Biochemist: Which surface does this 63-residue minibinder cover on its target, the 4a-hydroxytetrahydrobiopterin dehydratase of Fictibacillus?

Target: MTELLTLQEIDRFASRYPEWKLIPGKWMVKKYKFDNYLDGIEFVSEVGQLAESFQHHPHITINYKLVTLKLSTWNVNGLTQADIKMAVLFDEAFSKL

Starting binder: GPEEEARFRALFERRKAEAREIAERELGSASGVPVFLVFLDLAKERRESQRFVDFALRHAMEF

Predicted complex (target, then binder):
């Protein structure tokens, strides 16, 4: 069941994960900085594996040593529980590099 | 191994039920996001192993 997050849910997540910027009705975005270009590529590979496993995919931008992930649930034009859960998974993947 | 997976599943269900109760009582909602975030807070507070946290995150869509 795909339901838009309430503002309350968005606020609760944002307070716990302040580096994720949430724009209600649009997307949530986080930038990950790397010391080495190839570490960023490895991170993107892990992100891709997670996205495929859960069938919920971010928009991924690689600007050299900066990786930007954007999450949204396009078919409901906003943010859902899947977006929040994937964000936590991506942060966990980053912490293990 | 299979024994660890079974133990993690049992713990996961117990912590999820506990998180649901807390979310309803403290936040007025037992919907998936409040429960998921409370679950993560509980795992941290209880100093659950990283292996258990990894198990729980693999099953994040069950919240």
């Amino acid at each position: 069941m795909t339901e838009l997050l309430t503002l309350q849910e968005i606020d609760r997540f944002a307070s716990r994960y302040p580096e994720w910027k949430l724009i209600p009705g649009k997307w949530m975005v986080k930038k990950y900085k790397f010391d080495n270009y190839l570490d960023g590529i490895e991170f993107v590979s892990e992100v891709g594996q997670l996205a495929e496993s859960f069938q919920h995919h971010p928009h991924i931008t690689i600007n050299y040593k900066l990786v930007t992930l954007k999450l949204s649930t396009w078919n409901v034009n906003g943010l859902t529980q899947a977006d929040i859960k994937m964000a936590v998974l991506f942060d966990e993947a980053f912490s293990k590099l | 191994g299979p024994e660890e997976e079974a133990r993690f599943r049992a713990l996961f269900e117990r912590r999820k039920a506990e998180a649901r109760e807390i979310a309803e009582r403290e936040l007025g909602s037992a919907s998936g996001v409040p429960v998921f975030l409370v679950f993560l807070d509980l795992a941290k507070e209880r100093r659950e192993s990283q292996r258990f946290v990894d198990f729980a995150l693999r099953h994040a869509m069950e919240f």

Structural biologist: The modelled site is mostly helical, mixing hydrophobic and charged side chains. Every structure and outcome here is computed, with no measured affinity behind it. Each variant is compared with the template, the best design so far.

Biochemist: Does M61→F retain, exceed or fall short of the starting design's binding?

Structural biologist: It is predicted to exceed it, and becomes the template. The starting binder cannot be placed reliably, whereas F61, on binder helix 3, settles against target F54, A82, K85 and M86. A rigid ring probably fills this largely hydrophobic patch better than flexible methionine.

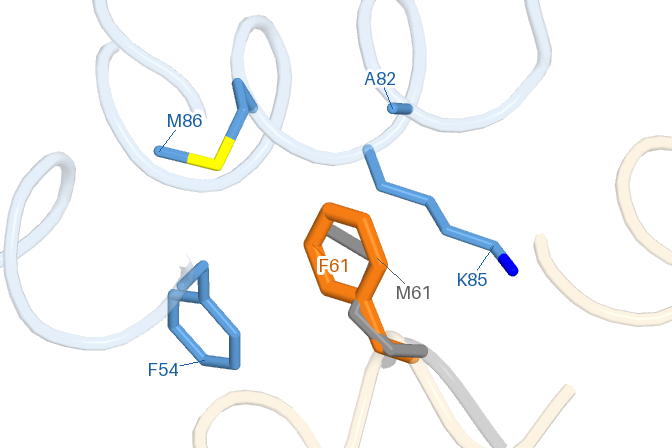
M61→F, with the old side chain gray, the new one orange, and target F54, A82, K85 and M86 blue. Dashes in these pictures mark polar contacts in a single prediction; the text follows the consensus of the predictions, so the two can differ.

Biochemist: With F36→I, does the binder become less sticky?

Structural biologist: Yes, far less, by prediction. F36 on helix 2 rests against target K85 and V88, and with isoleucine no dependable pose emerges. The smaller, branched side chain may not span that surface.

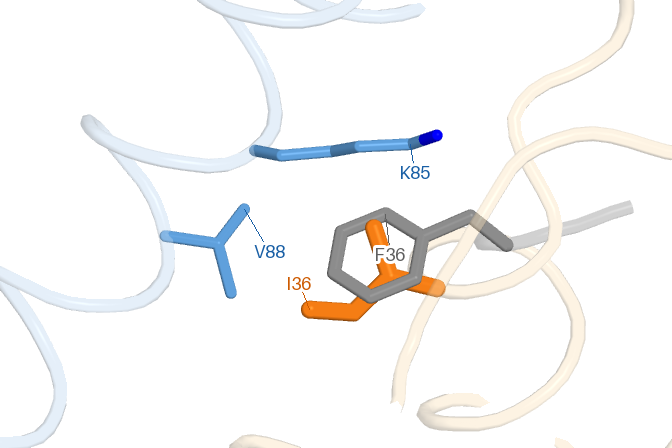
F36→I, laid onto the template's pose, with target K85 and V88.

Biochemist: What does F61→L do to binding?

Structural biologist: It weakens predicted binding. The binder's placement becomes uncertain without the ring against target F54, A82, K85 and M86. Leucine and methionine both trail phenylalanine, suggesting that hydrophobicity alone is insufficient.

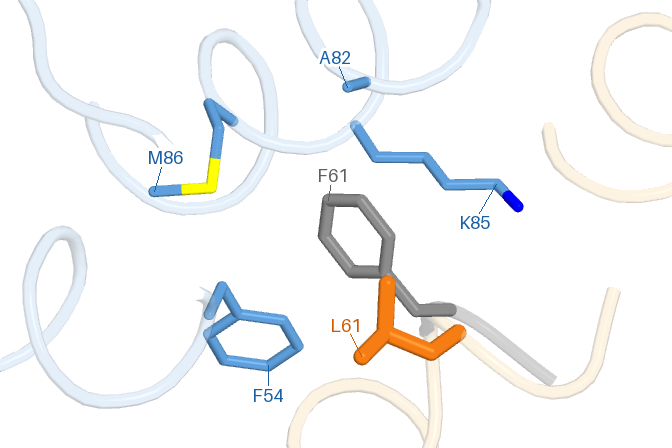
F61→L beside target F54, A82, K85 and M86.

Biochemist: Would the binder bind better or worse after L37→F with F61→M?

Structural biologist: Far worse, as modelled, with no reliable pose. L37 on helix 2 lies against target F13 and R16, where a ring might crowd. However, the favorable F61 is also gone, so the blame cannot be divided.

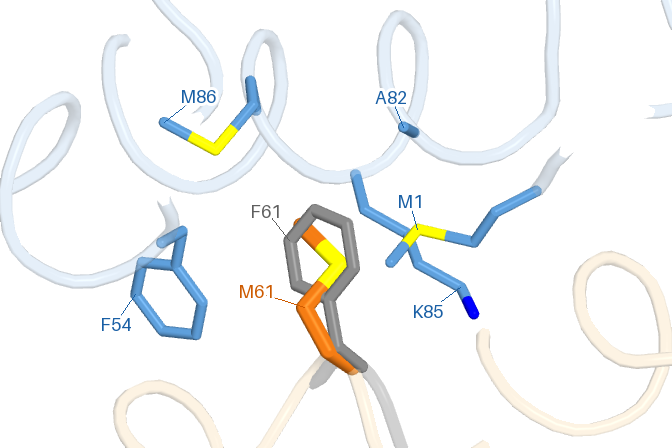
F61→M beside target M1, F54, A82, K85 and M86.

Biochemist: How would you describe the impact of A60→I?

Structural biologist: Positive, the prediction says, so I60 joins F61 in the template. Alanine on helix 3 only grazes target K85, while isoleucine reaches K85, V88 and L89, plausibly filling a gap. Binder P34 and F36 also gain contacts, while S31 and L40 lose some.

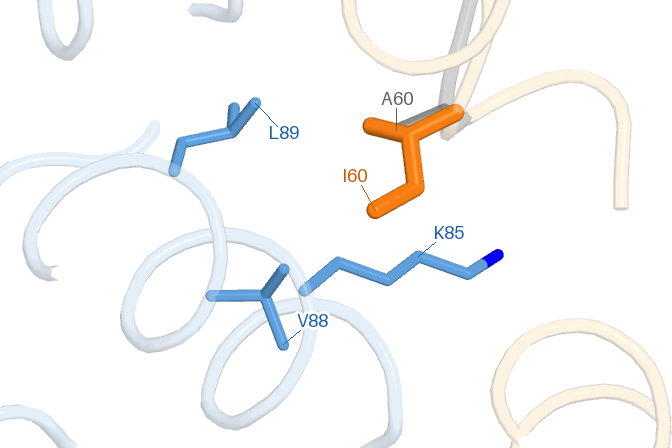
A60→I beside target K85, V88 and L89.

Biochemist: Is D41→Q with L57→G likely to make the binder stickier?

Structural biologist: No, it is expected to be much less sticky, and its pose is unresolved. D41 on helix 2 forms a salt bridge with target R16, and L57 on helix 3 covers target L89 and E92. Glutamine removes the charge, while glycine removes the packing and can destabilize a helix. Either could matter.

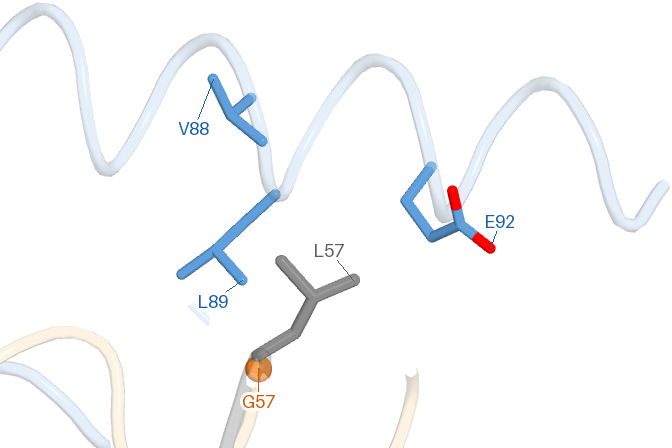
L57→G, laid onto the template's pose, with target V88, L89 and E92.

Biochemist: Does Q50→R retain, exceed or fall short of the template's binding?

Structural biologist: It roughly retains it in the prediction, and Q50 stays. On helix 3, a hydrogen bond to target E92 becomes a salt bridge. The cost of desolvating and ordering arginine may offset the added attraction.

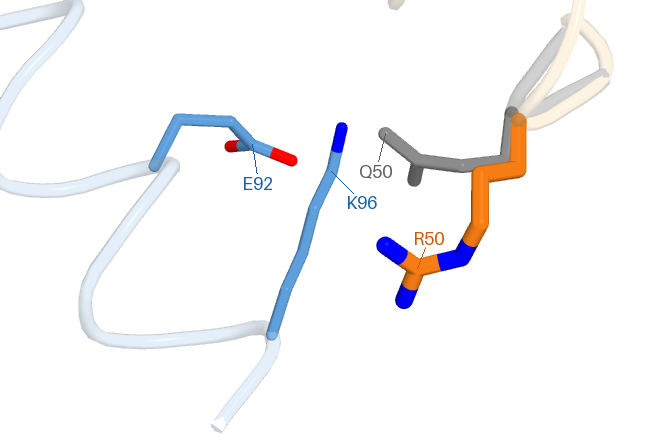
Q50→R beside target E92 and K96.

Biochemist: Does the binder become less sticky with I60→V?

Structural biologist: Yes, modelled binding drops. Valine keeps target K85 and L89 but trades V88 for F54, and binder Q50 loses its hydrogen bond to target E92. Isoleucine outdoes both alanine and valine, so reach seems to count.

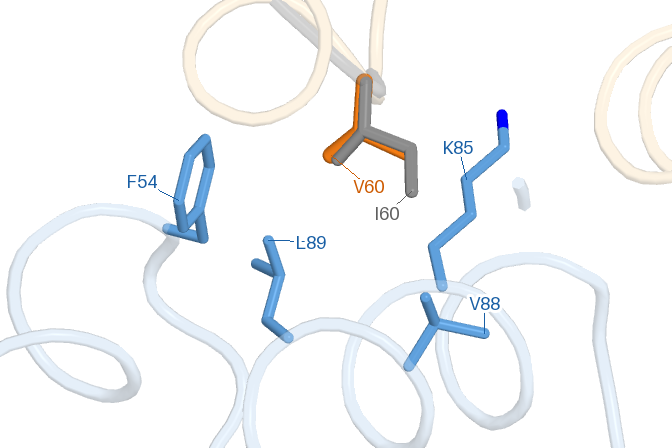
I60→V beside target F54, K85, V88 and L89.

Biochemist: What do L57→M and F61→D together do?

Structural biologist: They greatly weaken predicted binding. Methionine keeps leucine's contacts with target L89 and E92, but aspartate holds only target F54, losing A82, K85 and M86. A short, charged group in that patch is the likelier culprit, though neither replacement is isolated.

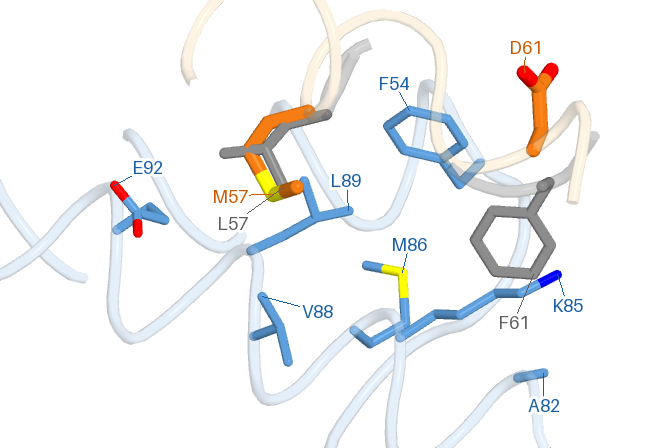
L57→M and F61→D beside target F54, A82, K85, M86, L89 and E92.

Biochemist: Would binding be better or worse after L37→I?

Structural biologist: Far worse, as computed. The side chain still meets target F13 but shifts from R16 to R12. Size is unchanged, so branching next to the backbone may spoil the fit or strain the helix.

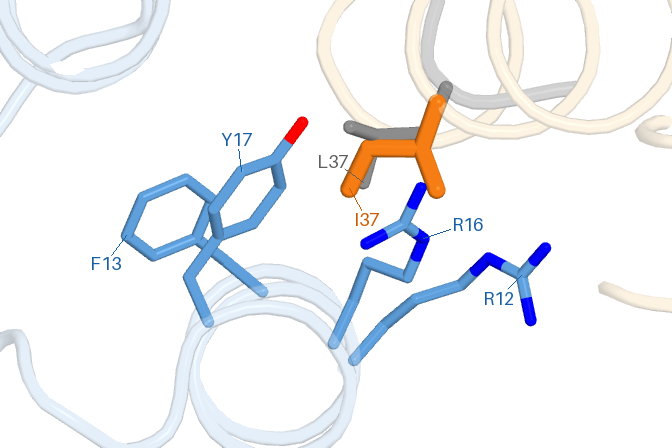
L37→I beside target R12, F13, R16 and Y17.

Biochemist: How would you describe the impact of V33→L with F63→E?

Structural biologist: Strongly negative in the prediction, with no trustworthy pose. V33 on helix 2 brushes target E9 and Q81, and F63, in the binder's tail, hydrogen-bonds to target K85 through its backbone. Those modest contacts don't explain the drop or single out either replacement.

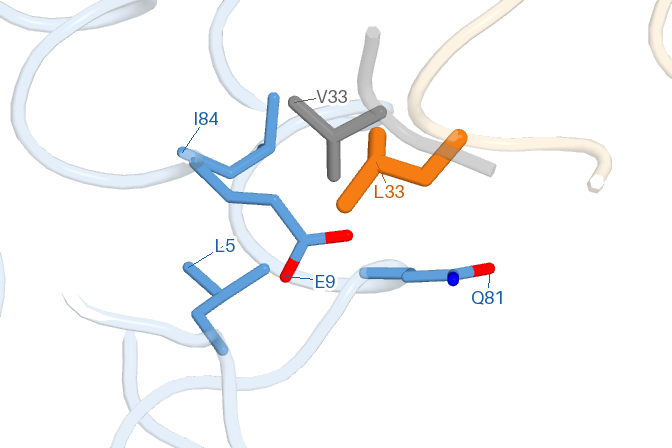
V33→L beside target L5, E9, Q81 and I84.

Biochemist: Are G32→K and P34→D together likely to make the binder stickier?

Structural biologist: Yes, much stickier by prediction, and both enter the template. On helix 2, G32 has no lasting contact, whereas lysine lies against target Q81. P34 rests on target E9, whereas aspartate forms a salt bridge with target R12. Binder S31 and V33 also gain contacts with target E9, and binder L37 with target R12. Added packing and charge pairing may both help, but neither replacement can be credited alone.

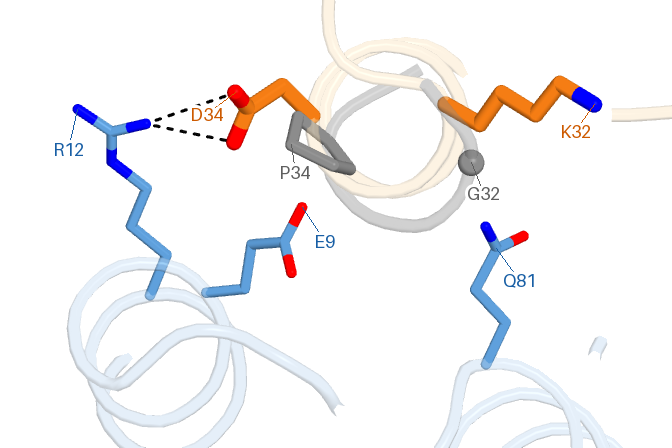
G32→K and P34→D beside target E9, R12 and Q81.

Biochemist: Does L27→I retain, exceed or fall short of this template's binding?

Structural biologist: Its computed binding falls far short. Both side chains meet target R12 from helix 1, so that contact doesn't explain it. Distant binder I60 loses target F54 and K85, hinting that the whole binder shifts.

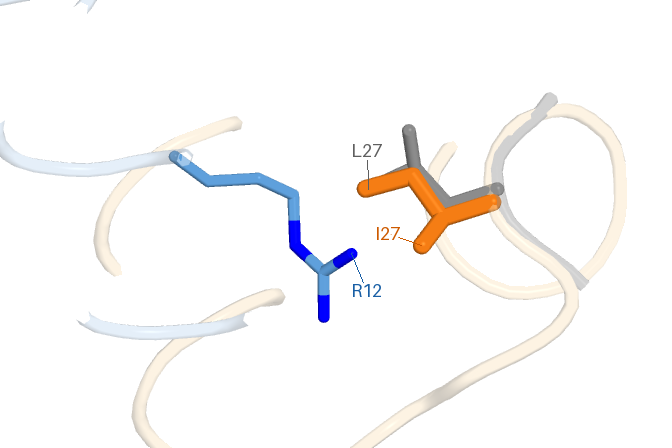
L27→I beside target R12.

Biochemist: With R58→Y, does the binder become less sticky?

Structural biologist: Yes, much less, as modelled. Arginine on helix 3 skims target F54, and tyrosine sits against it. Other contacts form too, but binder I60 loses target F54 and binder L57 loses target E92. The ring may displace better packing.

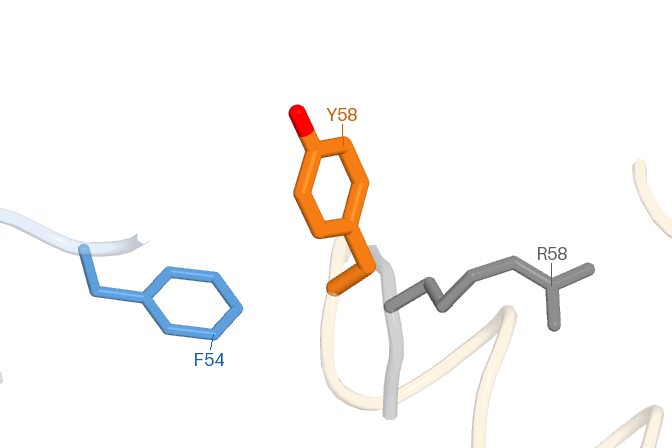
R58→Y beside target F54.

Biochemist: What does V38→Q with L57→V do to binding?

Structural biologist: It sharply weakens predicted binding. Binder position 38, on helix 2, hardly reaches target R16 either way. V57 keeps target L89 but exchanges E92 for V88, while binder I60 loses target F54 and K85. The shorter valine may reseat helix 3, though Q38 could contribute.

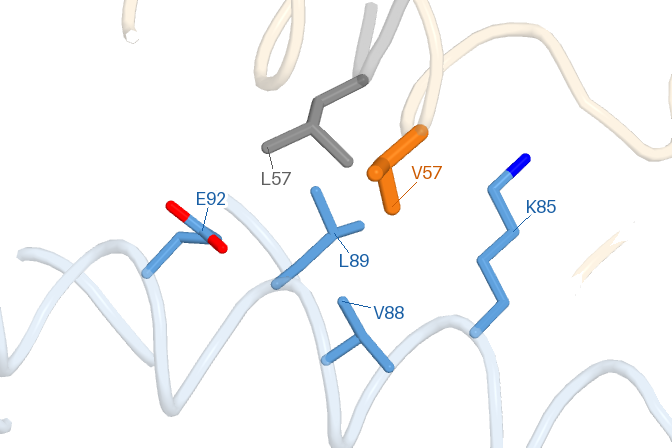
L57→V beside target K85, V88, L89 and E92.

Biochemist: Would the binder bind better or worse after D41→Q alone?

Structural biologist: Far worse, the prediction says. Aspartate both lies against target R16 and forms a salt bridge with it, whereas glutamine makes only glancing contact. Binder L37 also swaps its packing on that arginine for a backbone hydrogen bond. The charge probably holds target R16 in position, and its loss may help explain the earlier variant with L57→G.

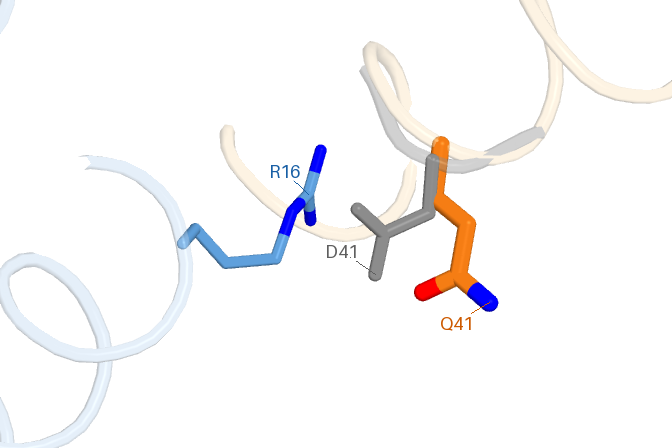
D41→Q beside target R16.

Biochemist: Which design is best overall?

Structural biologist: The one carrying G32→K, P34→D, A60→I and M61→F. It is predicted to bind far better than the start, with a confidently modelled interface.

Its sequence: GPEEEARFRALFERRKAEAREIAERELGSASKVDVFLVFLDLAKERRESQRFVDFALRHIFEF

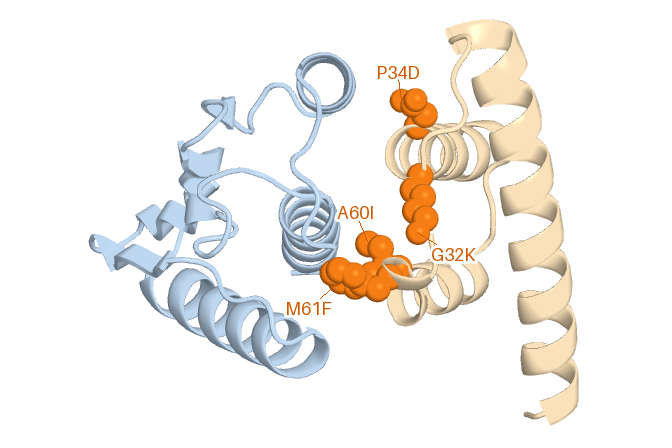
The whole final complex, target pale blue and binder pale orange, with side chains that differ from the start as orange spheres.

Biochemist: What does this target want from a binder?

Structural biologist: The predictions favor closely fitted hydrophobic side chains bordered by complementary charges. On binder helix 3, that means aromatic F61 against target F54, A82, K85 and M86, with I60 and L57 covering target L89. On helix 2, they favor aromatic F36 over target K85 and V88, L37 against target F13 and R16, and acidic D41 paired with target R16. Binder K32 and D34, facing target Q81 and R12, are favored as a pair, while binder position 50 accepts glutamine or arginine.

They argue against losing the binder's rings at 36 and 61, shrinking I60, neutralizing D41 or putting tyrosine at 58. Even isoleucine for leucine at 27 or 37 is disfavored, so side-chain shape appears to matter alongside hydrophobicity.